# Designing an antibody Fv against a bacterial CopG family transcriptional regulator

Target sequence: MEQRIGIVAIIIDRPASVADVNLILHEHADLIVGRMGLPKAAPGIAVISLVVLGYQDKISSLSGKLGQVSGVVCNTVYSKHRVDA

Starting Fv, with heavy (H:) and light (L:) chains each numbered sequentially: VH: DVQLQESGPSLVKPSQTLSLTCSVTGDSVENHRWSWIRKFPGNRLEYMGFVYSPEDINYNPSLKSRISITRDTSKNQYYLDLNSVTTEDTATYYCANFLKGYWGQGTLVTVSA VL: DIVLTQSPATLSVTPGNSVSLSCRASQSVLDLLHWYQQKSHESPRLLIKYASSRMSGIPSRFSGSGSGTDFTLSINSVETEDFGMYFCQQVYSLPHTFGGGTKLEIK

Structure prediction before any mutation:
Amino acid sequence: MEQRIGIVAIIIDRPASVADVNLILHEHADLIVGRMGLPKAAPGIAVISLVVLGYQDKISSLSGKLGQVSGVVCNTVYSKHRVDA
Amino acid sequence: DVQLQESGPSLVKPSQTLSLTCSVTGDSVENHRWSWIRKFPGNRLEYMGFVYSPEDINYNPSLKSRISITRDTSKNQYYLDLNSVTTEDTATYYCANFLKGYWGQGTLVTVSA
Amino acid sequence: DIVLTQSPATLSVTPGNSVSLSCRASQSVLDLLHWYQQKSHESPRLLIKYASSRMSGIPSRFSGSGSGTDFTLSINSVETEDFGMYFCQQVYSLPHTFGGGTKLEIK
């Protein structure tokens, strides 16, 4: 199996959802290489950008769980290159 | 303490529109994706769709031409409209939110001439 | 649509014994699978979220495992209050789908 590096873009339009998002990120902290957050990217809008490294199934699980949170839109962009352990 | 309660008719005639209301207390209808699920005789569950916002609505393709799910934030309610019902639409209808595990008690709707 | 197949359809057990309920998906759903209990005349109750995360207030005798296509709900030392229907649900792709259920009944 090979690891992927990518960027997970997270847009949150419901402040009440930020706590649920942070819990999910905490549970997947081993995937997260870097994180940038803008709690007020626009009125009522928070943005989180993650640099992730891990197996694609694990990254897909993270993004899938994030997508279940109300008011959260999540997209992942992967590098075309793969990283072998 | 969050509660969901379905209300509406228990008997609907074929070809009519089935209309149900879910009343939400203890939370705002604005805070979650709110779903409708139905349970047929024989214990088969079917996801019908959800509403969150005008840009975040989903309908099961099996129902897409017949279903509408809307919300009214001032009444803290959301609604199901299912057009052109047949006897095959007889089921117990639930309102629900899957992320938090909230479910209403369900309401049996019978479609019969 | 992703089909979830639950087996067995009915499982008879003496209280105090342990059981496992199976849910198999027609394609991978990763770990995006939930387990519900529904007792007679009650609404479904979410037991396990995302294959293995037990919900607050659910007894520790319930546990979930699996990923991909094969999932198991385990109940250690079944109690009389545990009898009823059990459903799995995938939340990996829309439309979300449910399994056909397993009825847990007294032997």

All structures and binding effects here are computed predictions, not measurements.

## Round 1

Q: Give me a call on H:E30Y with L:V91N: keep, cut, or indifferent?

A: Indifferent; predicted binding is flat, so the starting design remains the reference. In CDR-H1, H:E30 only grazes target R14, whereas tyrosine packs against it and hydrogen-bonds to it. In CDR-L3, asparagine keeps valine's contacts with target Q68 and adds a hydrogen bond. The gains may be offset by H:R71 now lying near the like-charged R14.

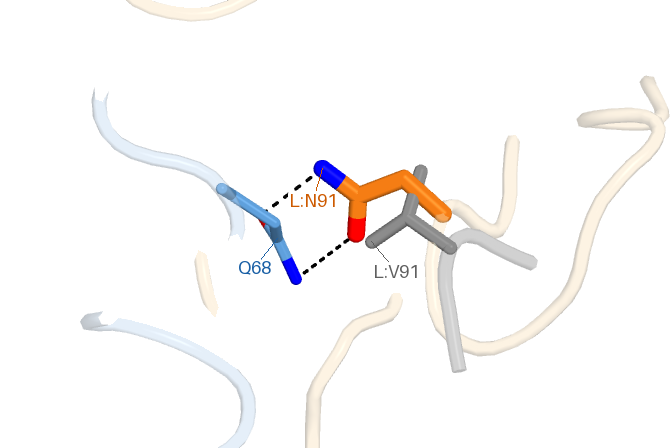
L:V91N beside target Q68, with the old side chain gray, the new one orange and target residues blue. The close-ups each come from a single predicted structure, whose polar contacts are dashed; a bond that most other predictions lack is treated as absent in the text.

## Round 2

Q: Does the variant with H:R33N, H:Y52I and L:Y50P retain, exceed, or fall short of the reference's binding?

A: It is predicted to fall far short, with no reliable docking. In the reference, H:R33 (CDR-H1) hydrogen-bonds to target S70 and the G67 backbone, H:Y52 (CDR-H2) rests on target S70 and G71, and L:Y50 (CDR-L2) lies against target K65. All shrink together, so none can be singled out.

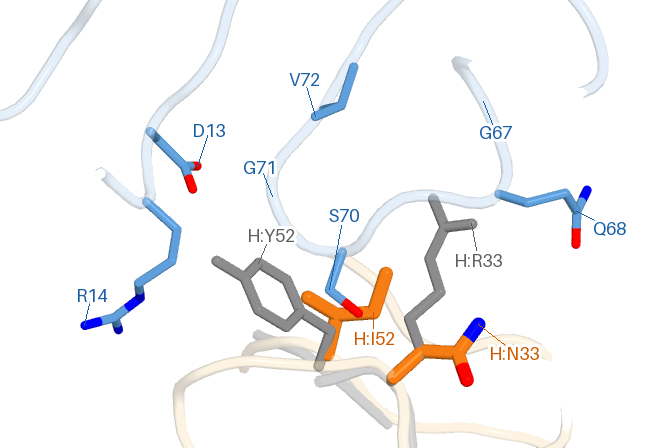
H:Y52I and H:R33N overlaid on the reference pose, near target R14, G67, S70 and G71.

## Round 3

Q: Should H:R33Y with H:K100Y be avoided?

A: Yes, predicted binding drops steeply, and the model cannot place the Fv with confidence. Tyrosine cannot reproduce the salt bridge from H:K100 (CDR-H3) to target D20, and may be a poor substitute for arginine at the G67 backbone. Either change could be responsible.

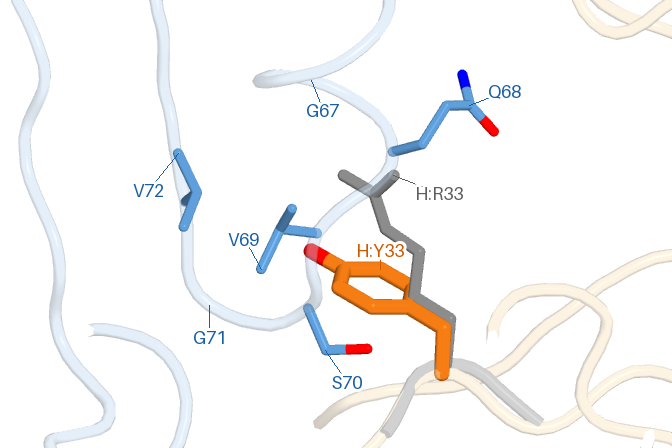
H:R33Y superimposed on the reference pose, beside target G67 through V72.

## Round 4

Q: Keep, cut, or indifferent: H:L99F with H:K100Y?

A: Keep; predicted binding improves, and this becomes the reference. In CDR-H3, H:L99 touches only target V69, while the broader phenylalanine also covers D20, I24 and Q68. H:Y100 trades the salt bridge for a hydrogen bond and packing with D20, and L:Y50 now leans on Q68. Wider coverage plausibly explains the gain. Since H:K100Y is tolerated here, H:R33Y is the likelier problem in round 3.

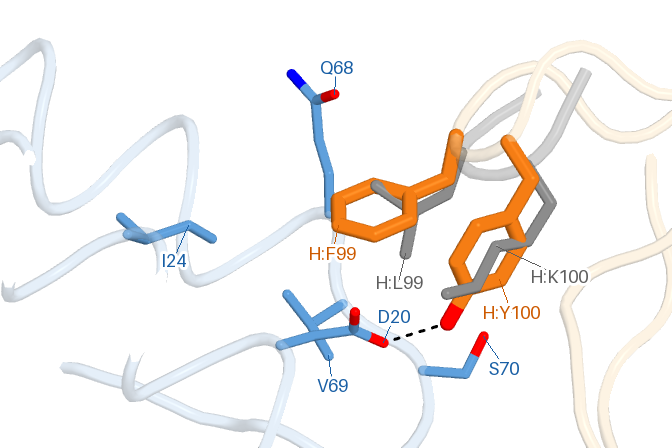
H:L99F and H:K100Y with target D20, I24, Q68 and V69.

## Round 5

Q: Determine whether H:Y100N with L:V91N retains, exceeds, or falls short of the reference's binding.

A: It falls far short in the prediction. H:N100 loses tyrosine's hold on target D20, and L:Y50 lets go of target Q68. L:N91 adds the same hydrogen bond to Q68 as in the neutral round 1. That points toward H:100, where asparagine seems too short to reach D20 as lysine and tyrosine do.

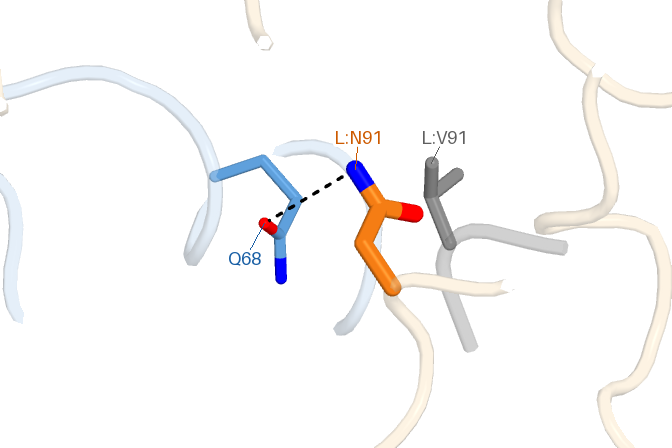
L:V91N next to target Q68.

## Round 6

Q: Should H:R33S with L:Y50T be avoided?

A: Yes, expected binding is much weaker, and no dependable pose emerges. In this reference, H:R33 hydrogen-bonds to the backbone of target G67 and Q68, while L:Y50 contacts target K65 and Q68. The small hydroxyl side chains probably cannot span those distances.

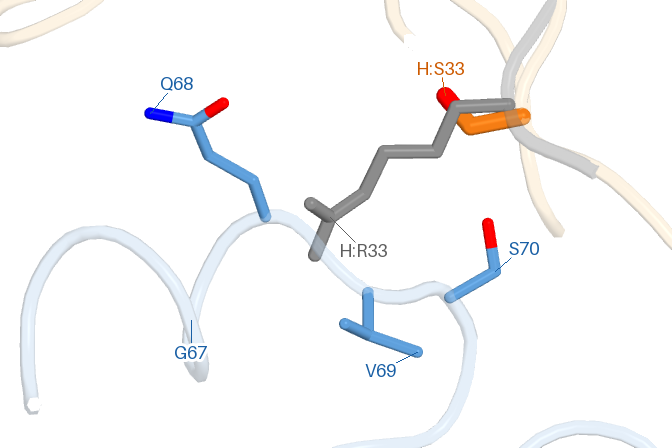
H:R33S laid onto the reference pose, near target G67 through S70.

## Round 7

Q: What is your call on H:R33D with H:Y52Q: keep, cut, or indifferent?

A: Cut; modelled binding worsens sharply. Neither new residue holds the target, so the contacts with G67 through G71 from these positions vanish. Aspartate, unlike arginine, cannot donate hydrogen bonds to backbone carbonyls. Elsewhere, H:D27 forms a salt bridge with target R14 and H:H32 packs against S70, apparently without compensating.

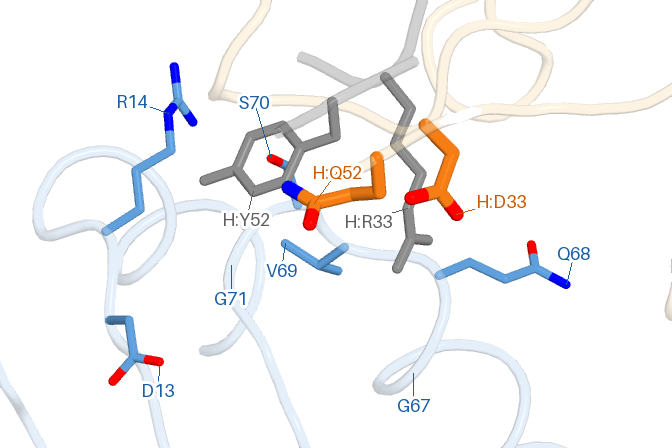
H:R33D and H:Y52Q with target R14 and G67 through G71.

## Round 8

Q: Does H:Y52M with L:L32F retain, exceed, or fall short of the reference's binding?

A: It is computed to fall far short. In CDR-L1, phenylalanine extends leucine's packing on target G64 and K65 to S61 and Q68. However, H:M52 loses target S70 and G71, H:R33 loses its bonds to G67 and S70, and H:N31 its bond to R14. The larger ring may shift the Fv, or methionine may leave that loop unsupported.

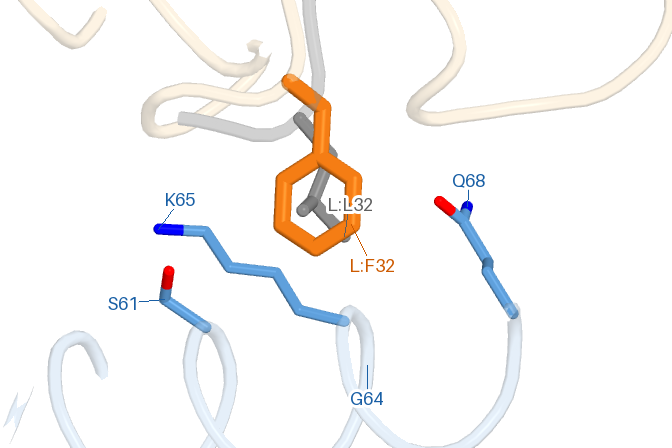
L:L32F against target S61, G64, K65 and Q68.

## Round 9

Q: Should H:E30Q with L:L32Q be avoided?

A: Yes, predicted binding plunges and the docking becomes uncertain. H:E30 hardly meets target R14, so suspicion falls on L:L32Q. Leucine covers the helix at target G64 and K65, a snug spot that may suit a polar amide poorly.

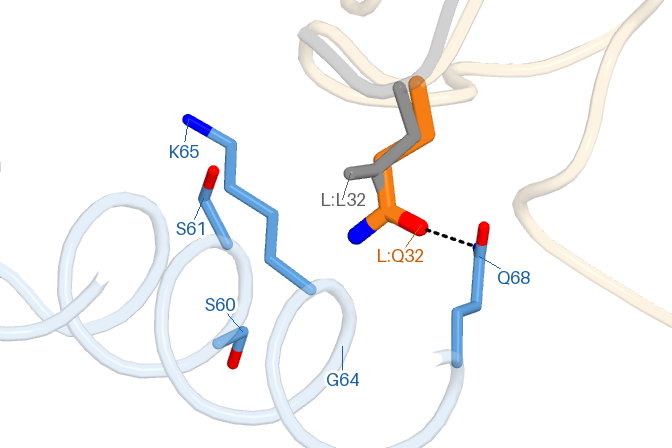
L:L32Q near target S61, G64, K65 and Q68.

## Round 10

Q: Give me a call on H:N31Y, L:D31N and L:L32W: keep, cut, or indifferent?

A: Cut; predicted binding is far worse, with no trustworthy placement. H:N31 (CDR-H1) hydrogen-bonds to target R14 in the reference, and L:D31 (CDR-L1) bonds to target S61 and pairs with K65. Neutralizing L:D31 rules out that salt bridge, while either new ring could crowd the interface.

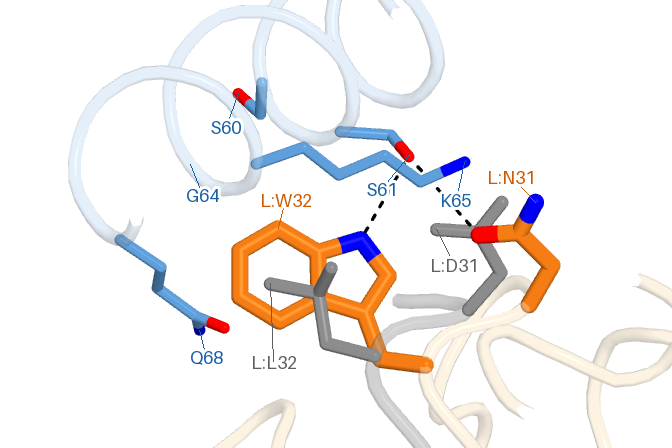
L:L32W and L:D31N near target S61, G64 and K65.

## Round 11

Q: Determine whether H:E30T with H:Y52D retains, exceeds, or falls short of the reference's binding.

A: It exceeds it in the model and becomes the reference. Where H:Y52 only packs, aspartate forms a salt bridge with target R14 and hydrogen-bonds to S70 and the G71 backbone, still packing against S70. H:T30 adds a backbone hydrogen bond to R14. H:N31 moves from R14 to target A16, and H:R33 loses its S70 bond. Charge pairing is a plausible benefit, although the mutations are not separated.

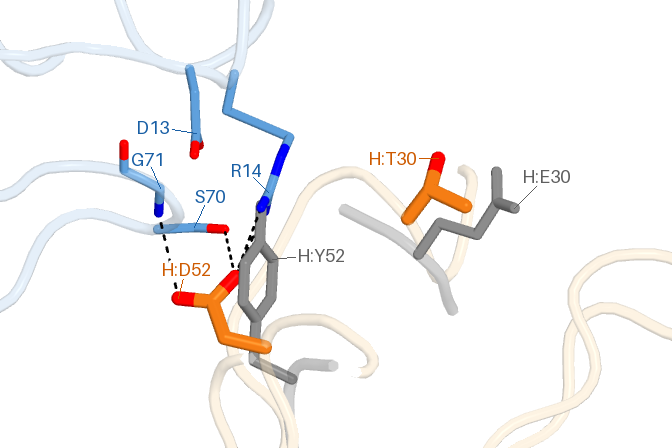
H:Y52D and H:E30T with target R14, S70 and G71.

## Round 12

Q: Should the combination of H:N31Q, L:L32G and L:Y50D be avoided?

A: Yes, computed binding drops heavily, leaving no convincing pose. H:N31 packs against target A16, and glutamine may fit less well. Glycine and aspartate also strip away much of the nonpolar surface that L:L32 and L:Y50 lay over target G64 and K65.

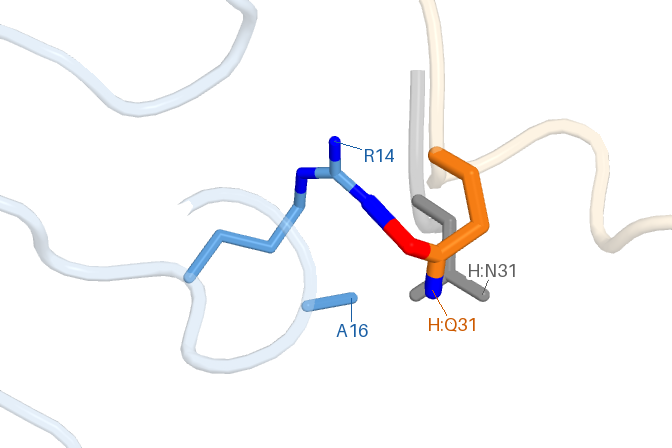
H:N31Q near target R14 and A16.

## Round 13

Q: Keep, cut, or indifferent: H:S53Q with L:Y50D?

A: Cut; predicted binding worsens. L:D50 still packs against target K65 but forms no salt bridge, despite the opposite charges. In CDR-H2, H:Q53 only brushes the target, much as serine does. H:N31 shifts from A16 back to R14, and H:D52 loses its G71 bond, which may contribute to the decline.

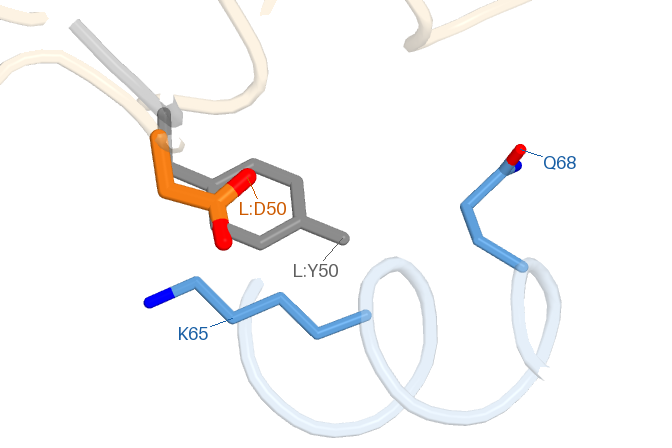
L:Y50D beside target K65 and Q68.

## Round 14

Q: Does the variant with H:V29I, H:T30S and H:F98L retain, exceed, or fall short of the reference's binding?

A: It is predicted to exceed it, making it the new reference. The contacts do not explain why. H:29 (CDR-H1) and H:98 (CDR-H3) make no lasting target contact before or after, H:S30 loses threonine's bond to target R14, and H:F99 leaves target I24. An effect on loop shape is possible.

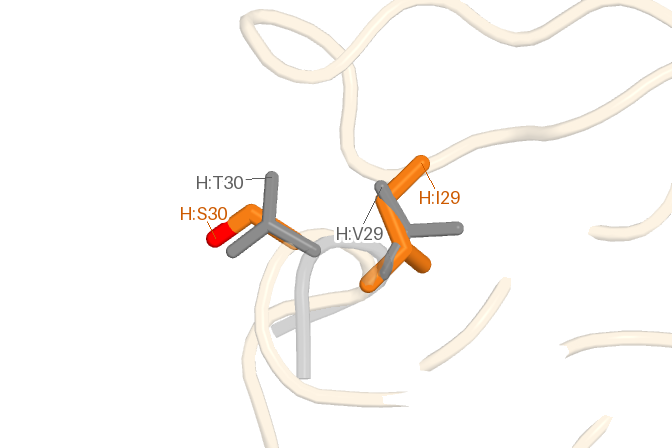
H:T30S and H:V29I, with no target residue close enough to draw.

## Round 15

Q: Should H:N31T, H:H32N and L:D31A together be avoided?

A: Yes, predicted binding falls sharply. In CDR-H1, H:T31 swaps target A16 for R14, and H:N32 engages R14 and S70, which histidine only skims. But H:D52 loses its R14 salt bridge and G71 bond, L:A31 holds neither S61 nor K65, and L:L32 slips off K65. Losing both salt bridges probably outweighs the gains.

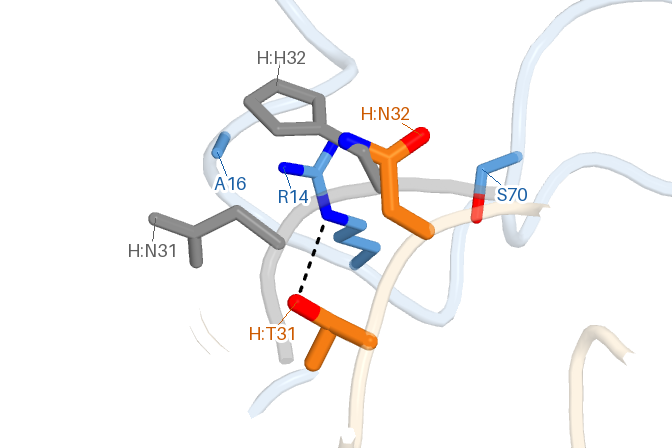
H:N31T and H:H32N with target R14, A16 and S70.

## What this target wants

The best design comes from round 14 and carries H:V29I, H:E30S, H:Y52D, H:F98L, H:L99F and H:K100Y. Its modelled interface is confident, and its predicted binding is far better than the start's.

Final sequences: VH: DVQLQESGPSLVKPSQTLSLTCSVTGDSISNHRWSWIRKFPGNRLEYMGFVDSPEDINYNPSLKSRISITRDTSKNQYYLDLNSVTTEDTATYYCANLFYGYWGQGTLVTVSA VL: DIVLTQSPATLSVTPGNSVSLSCRASQSVLDLLHWYQQKSHESPRLLIKYASSRMSGIPSRFSGSGSGTDFTLSINSVETEDFGMYFCQQVYSLPHTFGGGTKLEIK

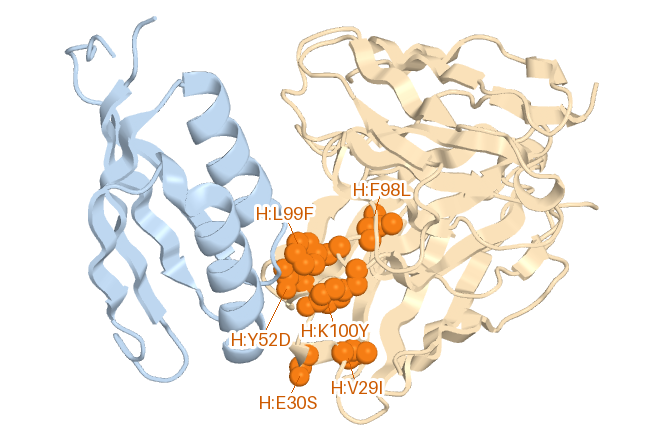
The final complex, with the target pale blue, the binder pale orange and side chains that differ from the start as orange spheres.

The predictions favor aspartates facing the target's positive charges: H:D52 at R14, also bonding to S70 and G71, and L:D31 at K65 and S61. They favor a long hydrogen-bond donor, H:R33, at the G67 backbone, and aromatics at H:99 and H:100 over D20, Q68 and V69. Along the target helix, L:L30 covers D57 and S60, L:L32 covers G64 and K65, and L:Y50 adds a ring against K65. H:N31 on A16 and the L:V91 backbone bond to Q68 complete the interface.

The predictions argue against replacing H:R33, L:L32 or L:Y50, neutralizing L:D31, shortening H:100 to asparagine, or placing isoleucine, glutamine or methionine at H:52. Each was tried only alongside other mutations, so these are inferences. Extra contacts alone are not reliably rewarded, especially when existing salt bridges and backbone bonds are lost.